The target is nitrogen regulatory protein P-II 1 from Bacillota.

Target sequence: MKKVEAIIRPEKLREVIEALRTINVTGFTVTQAQGRGQQKNTTGVYRGKSYTVNLHHKIKIEIVVSNHKVQETIQTLIRTAQTGEMGDGKIFVSTIEEMYNIRTGEPDETIDELM

Starting binder sequence: DDDDDDDDDLKPFFIRLPLQNPGENVIVALRFDPTNKKTGTGTLTYVTAAGNTYTKTATIEDVYDILDEWLALQ

All structures here were computed rather than measured, so every effect on binding is a prediction.

The first design made the mutation P18->I in the binder's first strand, where the proline lay against target T29 and T31. Carrying P18->I, the binder was predicted to bind better than the starting design. The isoleucine kept both contacts and formed a backbone hydrogen bond with target V30. Proline has no amide hydrogen to donate, so replacing it probably let the binder's strand pair further along the target's. The mutation was carried forward.

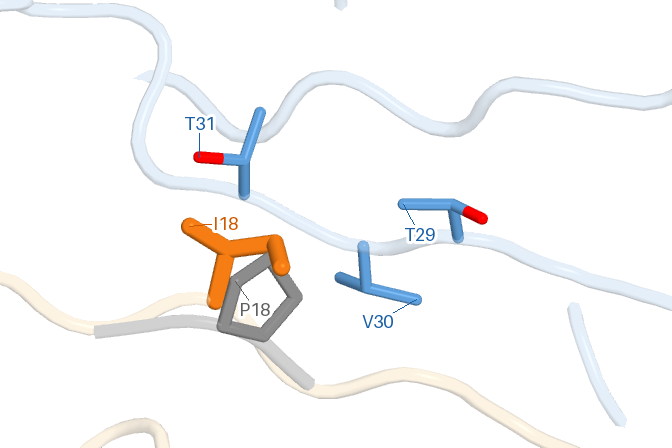
P18->I beside target T29, V30 and T31, with the old side chain in gray, the new one in orange and the target's residues in blue. These views use one predicted model apiece and draw its polar contacts as dashes; a bond that most other predictions lack is treated as absent in the text.

L67->V shortened a side chain on the binder's second helix that rested on target I17. The variant and the best design so far were predicted to bind about equally. Valine touched target L13 as well as I17, and binder F13 and I15 also met I17, suggesting that this hydrophobic patch could adjust to a smaller residue. L67 stayed.

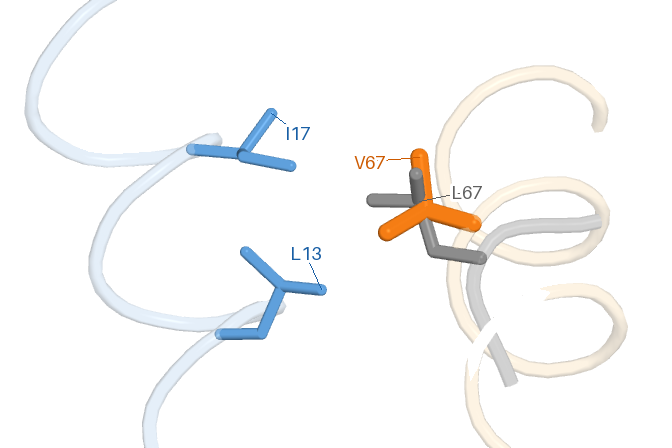
L67->V with target L13 and I17.

F14->Y added a hydroxyl to a first-strand residue whose backbone paired with target T26 and F28 and which also contacted G27, I111 and D112. The variant was expected to gain affinity for the target. Tyrosine preserved the pairing and added a hydrogen bond to the backbone of target D112, while binder D65 formed a salt bridge with target R14. The hydroxyl probably anchored the ring to the target's C-terminal loop. Y14 was kept.

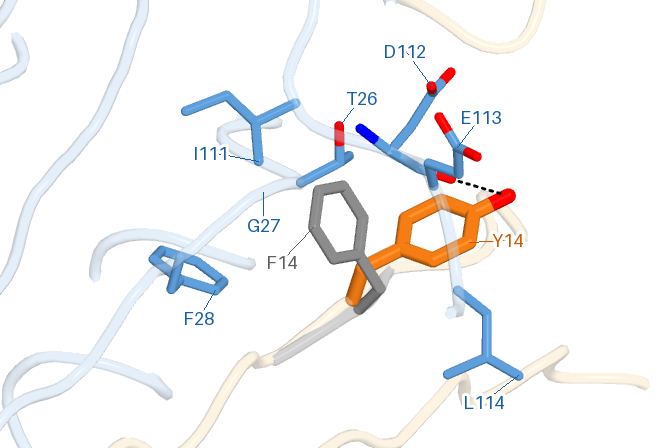
F14->Y among target T26, G27, F28 and I111 through L114.

I18->L swapped one isomer for another where the binder touched target T29 and T31 and bonded to the V30 backbone. Against the target, this variant was predicted to perform worse than the best design so far. Leucine made the same local contacts, which therefore did not explain the drop, although the salt bridge from binder D65 to target R14 disappeared. Leucine's shape may have suited the threonines less well. I18 remained.

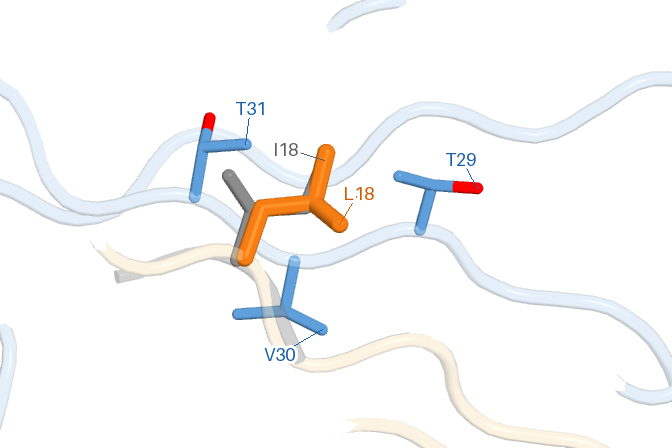
I18->L next to target T29, V30 and T31.

Y14->L removed the binder's ring that lay against target D112 and hydrogen-bonded to its backbone. The mutation left a weaker predicted binder and was dropped. Leucine still paired with target T26 and F28, but touched E113 and L114 instead of D112. Binder A29 also lost target M115, and binder D65 lost target R14. A purely hydrophobic side chain could not replace the hydrogen bond to the loop, which likely accounted for part of the loss.

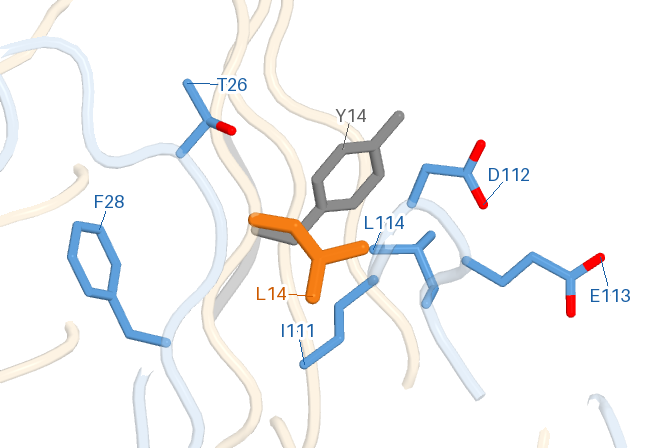
Y14->L with target T26, F28 and I111 through L114.

F13->K put a positive charge on the binder's first strand, where the phenylalanine had rested against target R21 and T26. With lysine there, the binder was predicted to bind far worse than the best design so far. The variant could not be placed reliably on the target, so its contacts were unknown. Losing a nonpolar surface while bringing a like charge toward R21 was a plausible cause. The mutation was discarded.

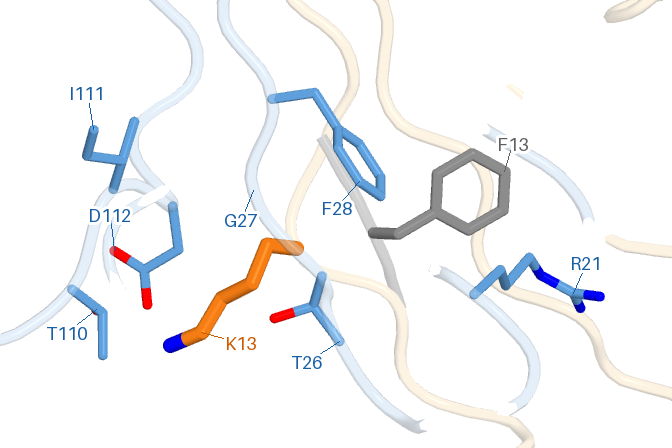
F13->K, laid onto the earlier design's pose, near target R21, T26, G27, F28 and T110 through D112.

L71->Y enlarged a residue on the binder's second helix that sat among target P10, L13 and I59. Compared with the best design so far, the variant's predicted binding was much weaker. Tyrosine touched P10 and I59 but no longer L13. Binder K11 gained a hydrogen bond to target N24, but along the helix I60 lost target R21, and both D65 and D68 lost their salt bridges with target R14. The ring was probably too bulky for the site and disturbed the seating of the helix. L71 was retained.

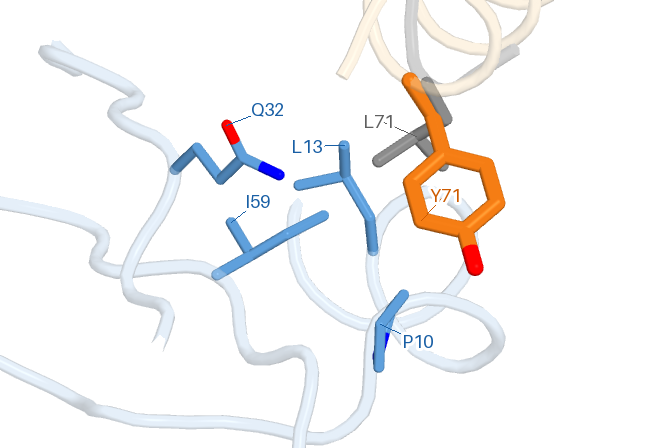
L71->Y with target P10, L13, Q32 and I59.

I18->K placed a long, charged side chain where the binder's isoleucine met target T29 and T31 and paired with V30. The variant was expected to roughly keep the affinity of the best design so far, and I18 stayed. Lysine held those contacts and also paired with the backbone of target Q32, while binder V47 lost target L114. Its aliphatic stem could presumably cover the threonines with the charge left in solvent. Since lysine was tolerated where leucine was not, hydrophobicity alone did not govern this position.

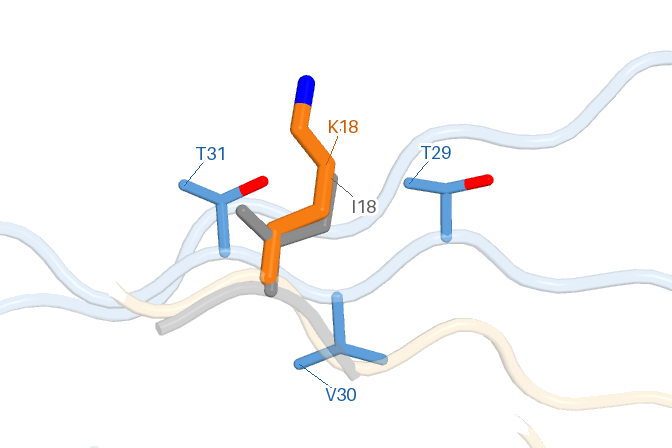
I18->K beside target T29, V30 and T31.

K11->P changed a residue touching target T26 from the loop before the binder's first strand. In the prediction, the variant performed on par with the best design so far, and it was not adopted. Proline still touched T26, and binder L10 and F13 picked up target R21 and F28, respectively. Binder D65 and D68 lost their salt bridges with target R14. Either the gains offset that loss, or these bridges contributed little.

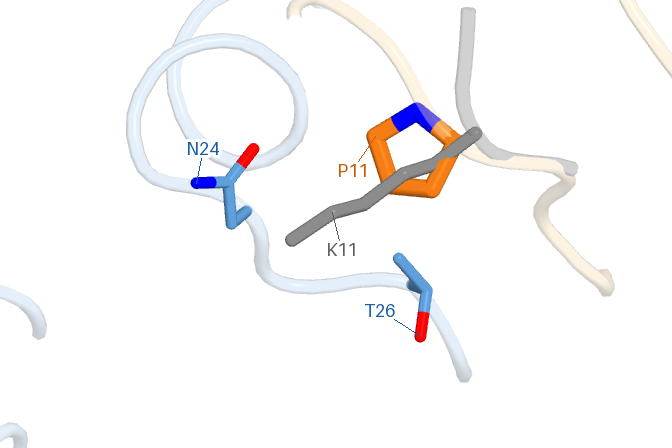
K11->P near target N24 and T26.

F13->Y/Y64->D altered both the binder's first strand, where F13 contacted target R21 and T26, and its second helix, where Y64 lay across target R14 and E18. Together the mutations made for a weaker predicted binder, and neither was kept. Y13 retained the phenylalanine's contacts. D64 formed a salt bridge with R14 but did not reach E18, and binder E61 and D65 lost their own bridges to R14. Trading a broad ring for another acid competing for the same arginine may have been costly, but the two mutations could not be judged separately.

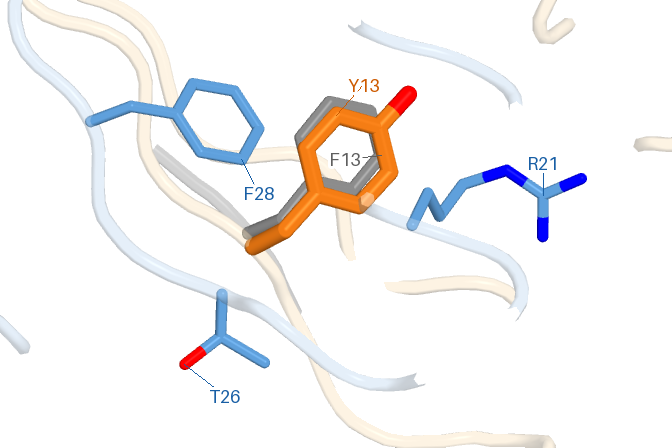
The F13->Y mutation of F13->Y/Y64->D, with target R21, T26 and F28.

Y14->H offered a smaller polar ring in place of the binder's tyrosine, which was hydrogen-bonded to the backbone of target D112. Carrying histidine, the binder was predicted to bind worse than the best design so far. Strand pairing survived, and histidine bonded to the backbones of target T26 and E113, but it did not engage D112. Binder V47 lost target L114, and the D65 and D68 bridges to target R14 went too. Phenylalanine, leucine and histidine had all fallen short of tyrosine, suggesting that its reach to the D112 backbone mattered. Y14 stayed.

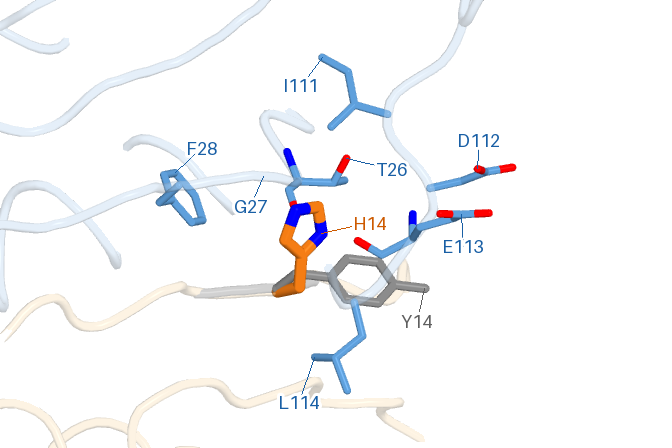
Y14->H among target T26, G27, F28 and I111 through L114.

F13->M replaced the binder's ring against target R21 and T26 with a flexible, nonpolar chain. Of this variant and the best design so far, the variant was predicted to bind tighter. Methionine kept both contacts and reached target F28. Binder P12 gained a backbone hydrogen bond to target T26, although binder E61 came close to the like-charged target E18. Methionine probably fitted the space more closely than the rigid ring, without the charge that lysine had brought. M13 was carried forward.

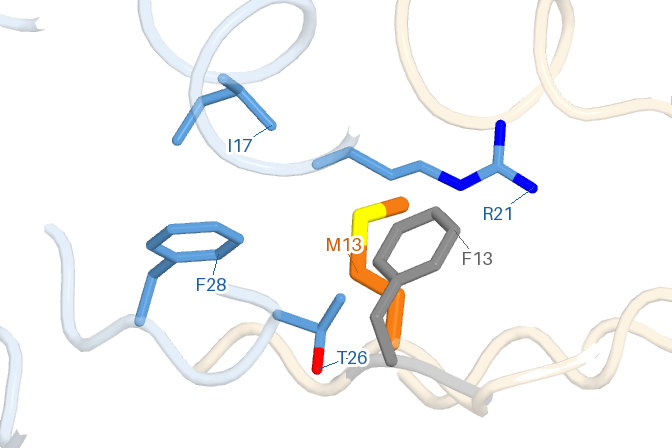
F13->M with target I17, R21, T26 and F28.

L71->V trimmed the binder's side chain that contacted target P10, L13 and I59. The variant was expected to bind with about the affinity of the best design so far, so L71 remained. Valine held P10 and L13 but gave up I59. Binder M13 gained target I17, while binder I18, L19 and W70 lost interactions with target Q32. Set beside the tyrosine result, this suggested that the site accepted a smaller aliphatic residue much more readily than a large aromatic one.

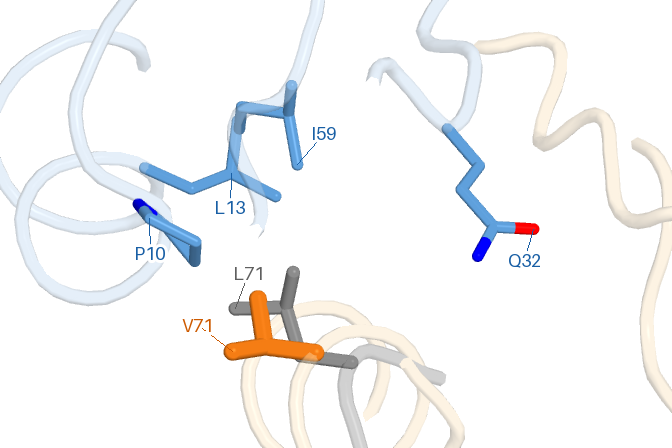
L71->V with target P10, L13, Q32 and I59.

N21->G removed the side chain from a binder loop residue that had no consistent contact with the target. The variant's predicted performance fell below that of the best design so far, and it was set aside. Glycine only grazed target Q34, while binder M13 lost target T26 and binder W70 lost target I59. The local contacts did not explain the result, though glycine may have loosened the loop that follows the first strand.

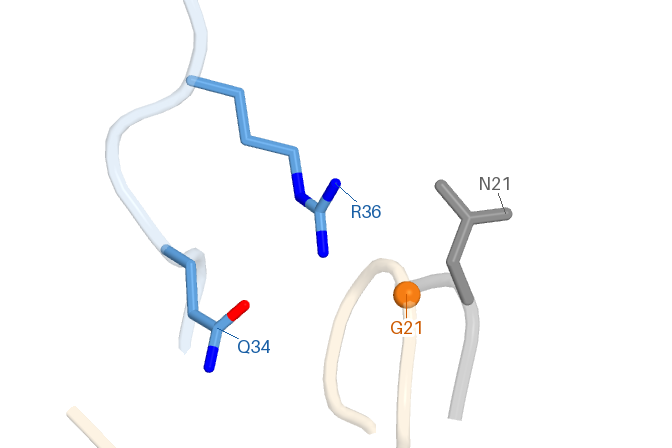
N21->G near target Q34 and R36.

L19->R/T41->E changed a binder loop residue that leaned on target Q32, along with a third-strand residue that had no lasting target contact. The pair produced a stronger predicted binder, and both mutations were kept. R19 hydrogen-bonded to Q32, while E41 stayed clear of the interface. A polar partner plausibly suited the glutamine better than leucine had, but the glutamate could have acted through the binder's fold or overall charge, so neither mutation could be credited alone.

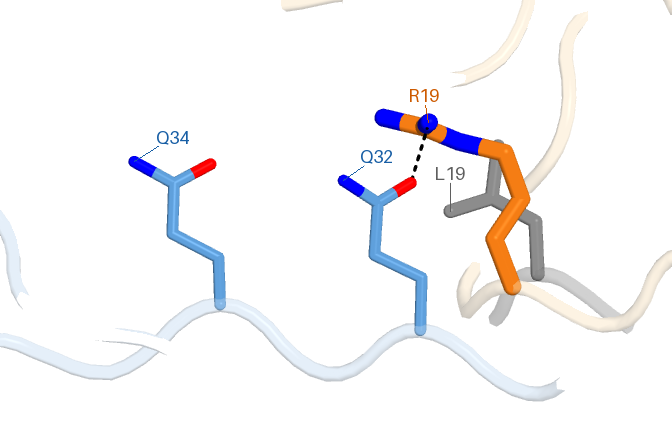
The L19->R mutation of L19->R/T41->E, with target Q32 and Q34.

W70->Q exchanged a large aromatic residue on the binder's second helix, in contact with target L13, V30, T31 and Q32, for a smaller polar one. With glutamine there, the binder was predicted to bind far worse than the best design so far. Q70 made no persistent contact with the target. Binder M13 lost target R21, R19 lost its bond to target Q32, and L71 lost target P10, and new contacts elsewhere did not compensate. The tryptophan had probably filled the space between the target's helix and strand in a way glutamine could not. W70 was retained.

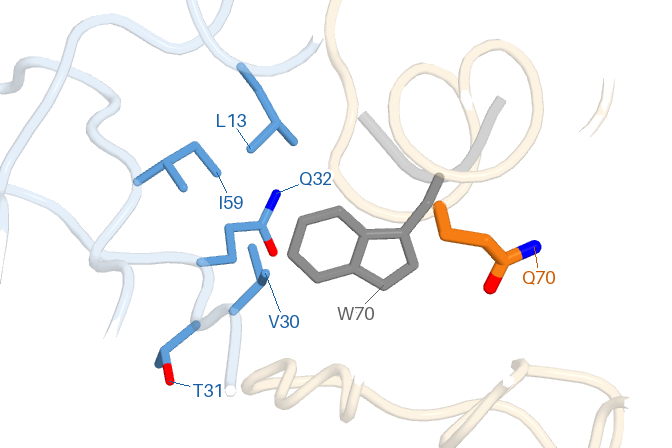
W70->Q with target L13, V30, T31, Q32 and I59.

R16->N shortened a first-strand residue of the binder that paired with the backbones of target F28 and V30 and lay against T29. The variant and the best design so far were predicted to bind about the same, and R16 stayed. Asparagine preserved the pairing, hydrogen-bonded to T29 and touched target M115. The position seemed to contribute mainly through its backbone, with no clear need for the positive charge.

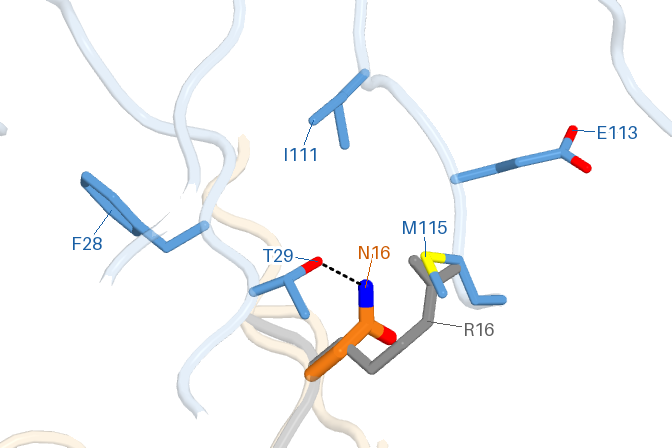
R16->N with target F28, T29, I111, E113 and M115.

The best design overall carried F13->M/F14->Y/P18->I/L19->R/T41->E. Its interface was modeled with confidence, and it was predicted to bind far better than the starting design.

Final binder sequence: DDDDDDDDDLKPMYIRLIRQNPGENVIVALRFDPTNKKTGEGTLTYVTAAGNTYTKTATIEDVYDILDEWLALQ

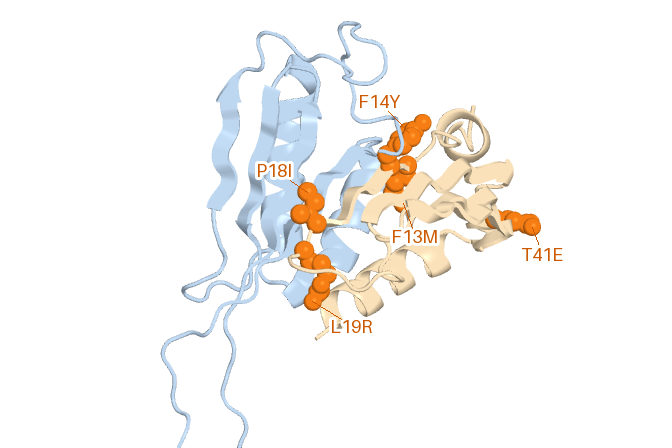
The final complex, with the target in pale blue, the binder in pale orange and the side chains that differ from the start as orange spheres.

For this target, the predictions favored a binder strand paired along target T26 to Q32, through the backbones of binder positions 14, 16 and 18. On that strand they preferred a flexible, nonpolar methionine at 13, against target R21 and F28, and a tyrosine at 14, reaching the backbone of target D112. Position 16 accepted arginine or asparagine. Position 18 did best with isoleucine or lysine and less well with proline or leucine. Arginine at 19, facing target Q32, was favored in combination with glutamate at 41.

On the binder's second helix, the predictions favored tryptophan at 70, spanning target L13 and V30 to Q32, with leucine or valine at 67 and 71 to cover target I17, L13 and P10. Binder Y64 and the acids at 61, 65 and 68 surrounded target R14, though their salt bridges came and went and were an unreliable guide to the outcome. The largest predicted losses, and so the changes most worth avoiding, came from a lysine at 13, a glutamine at 70 and a bulky tyrosine at 71. Leucine or histidine at 14, glycine at 21 and the F13->Y/Y64->D pair were also disfavored.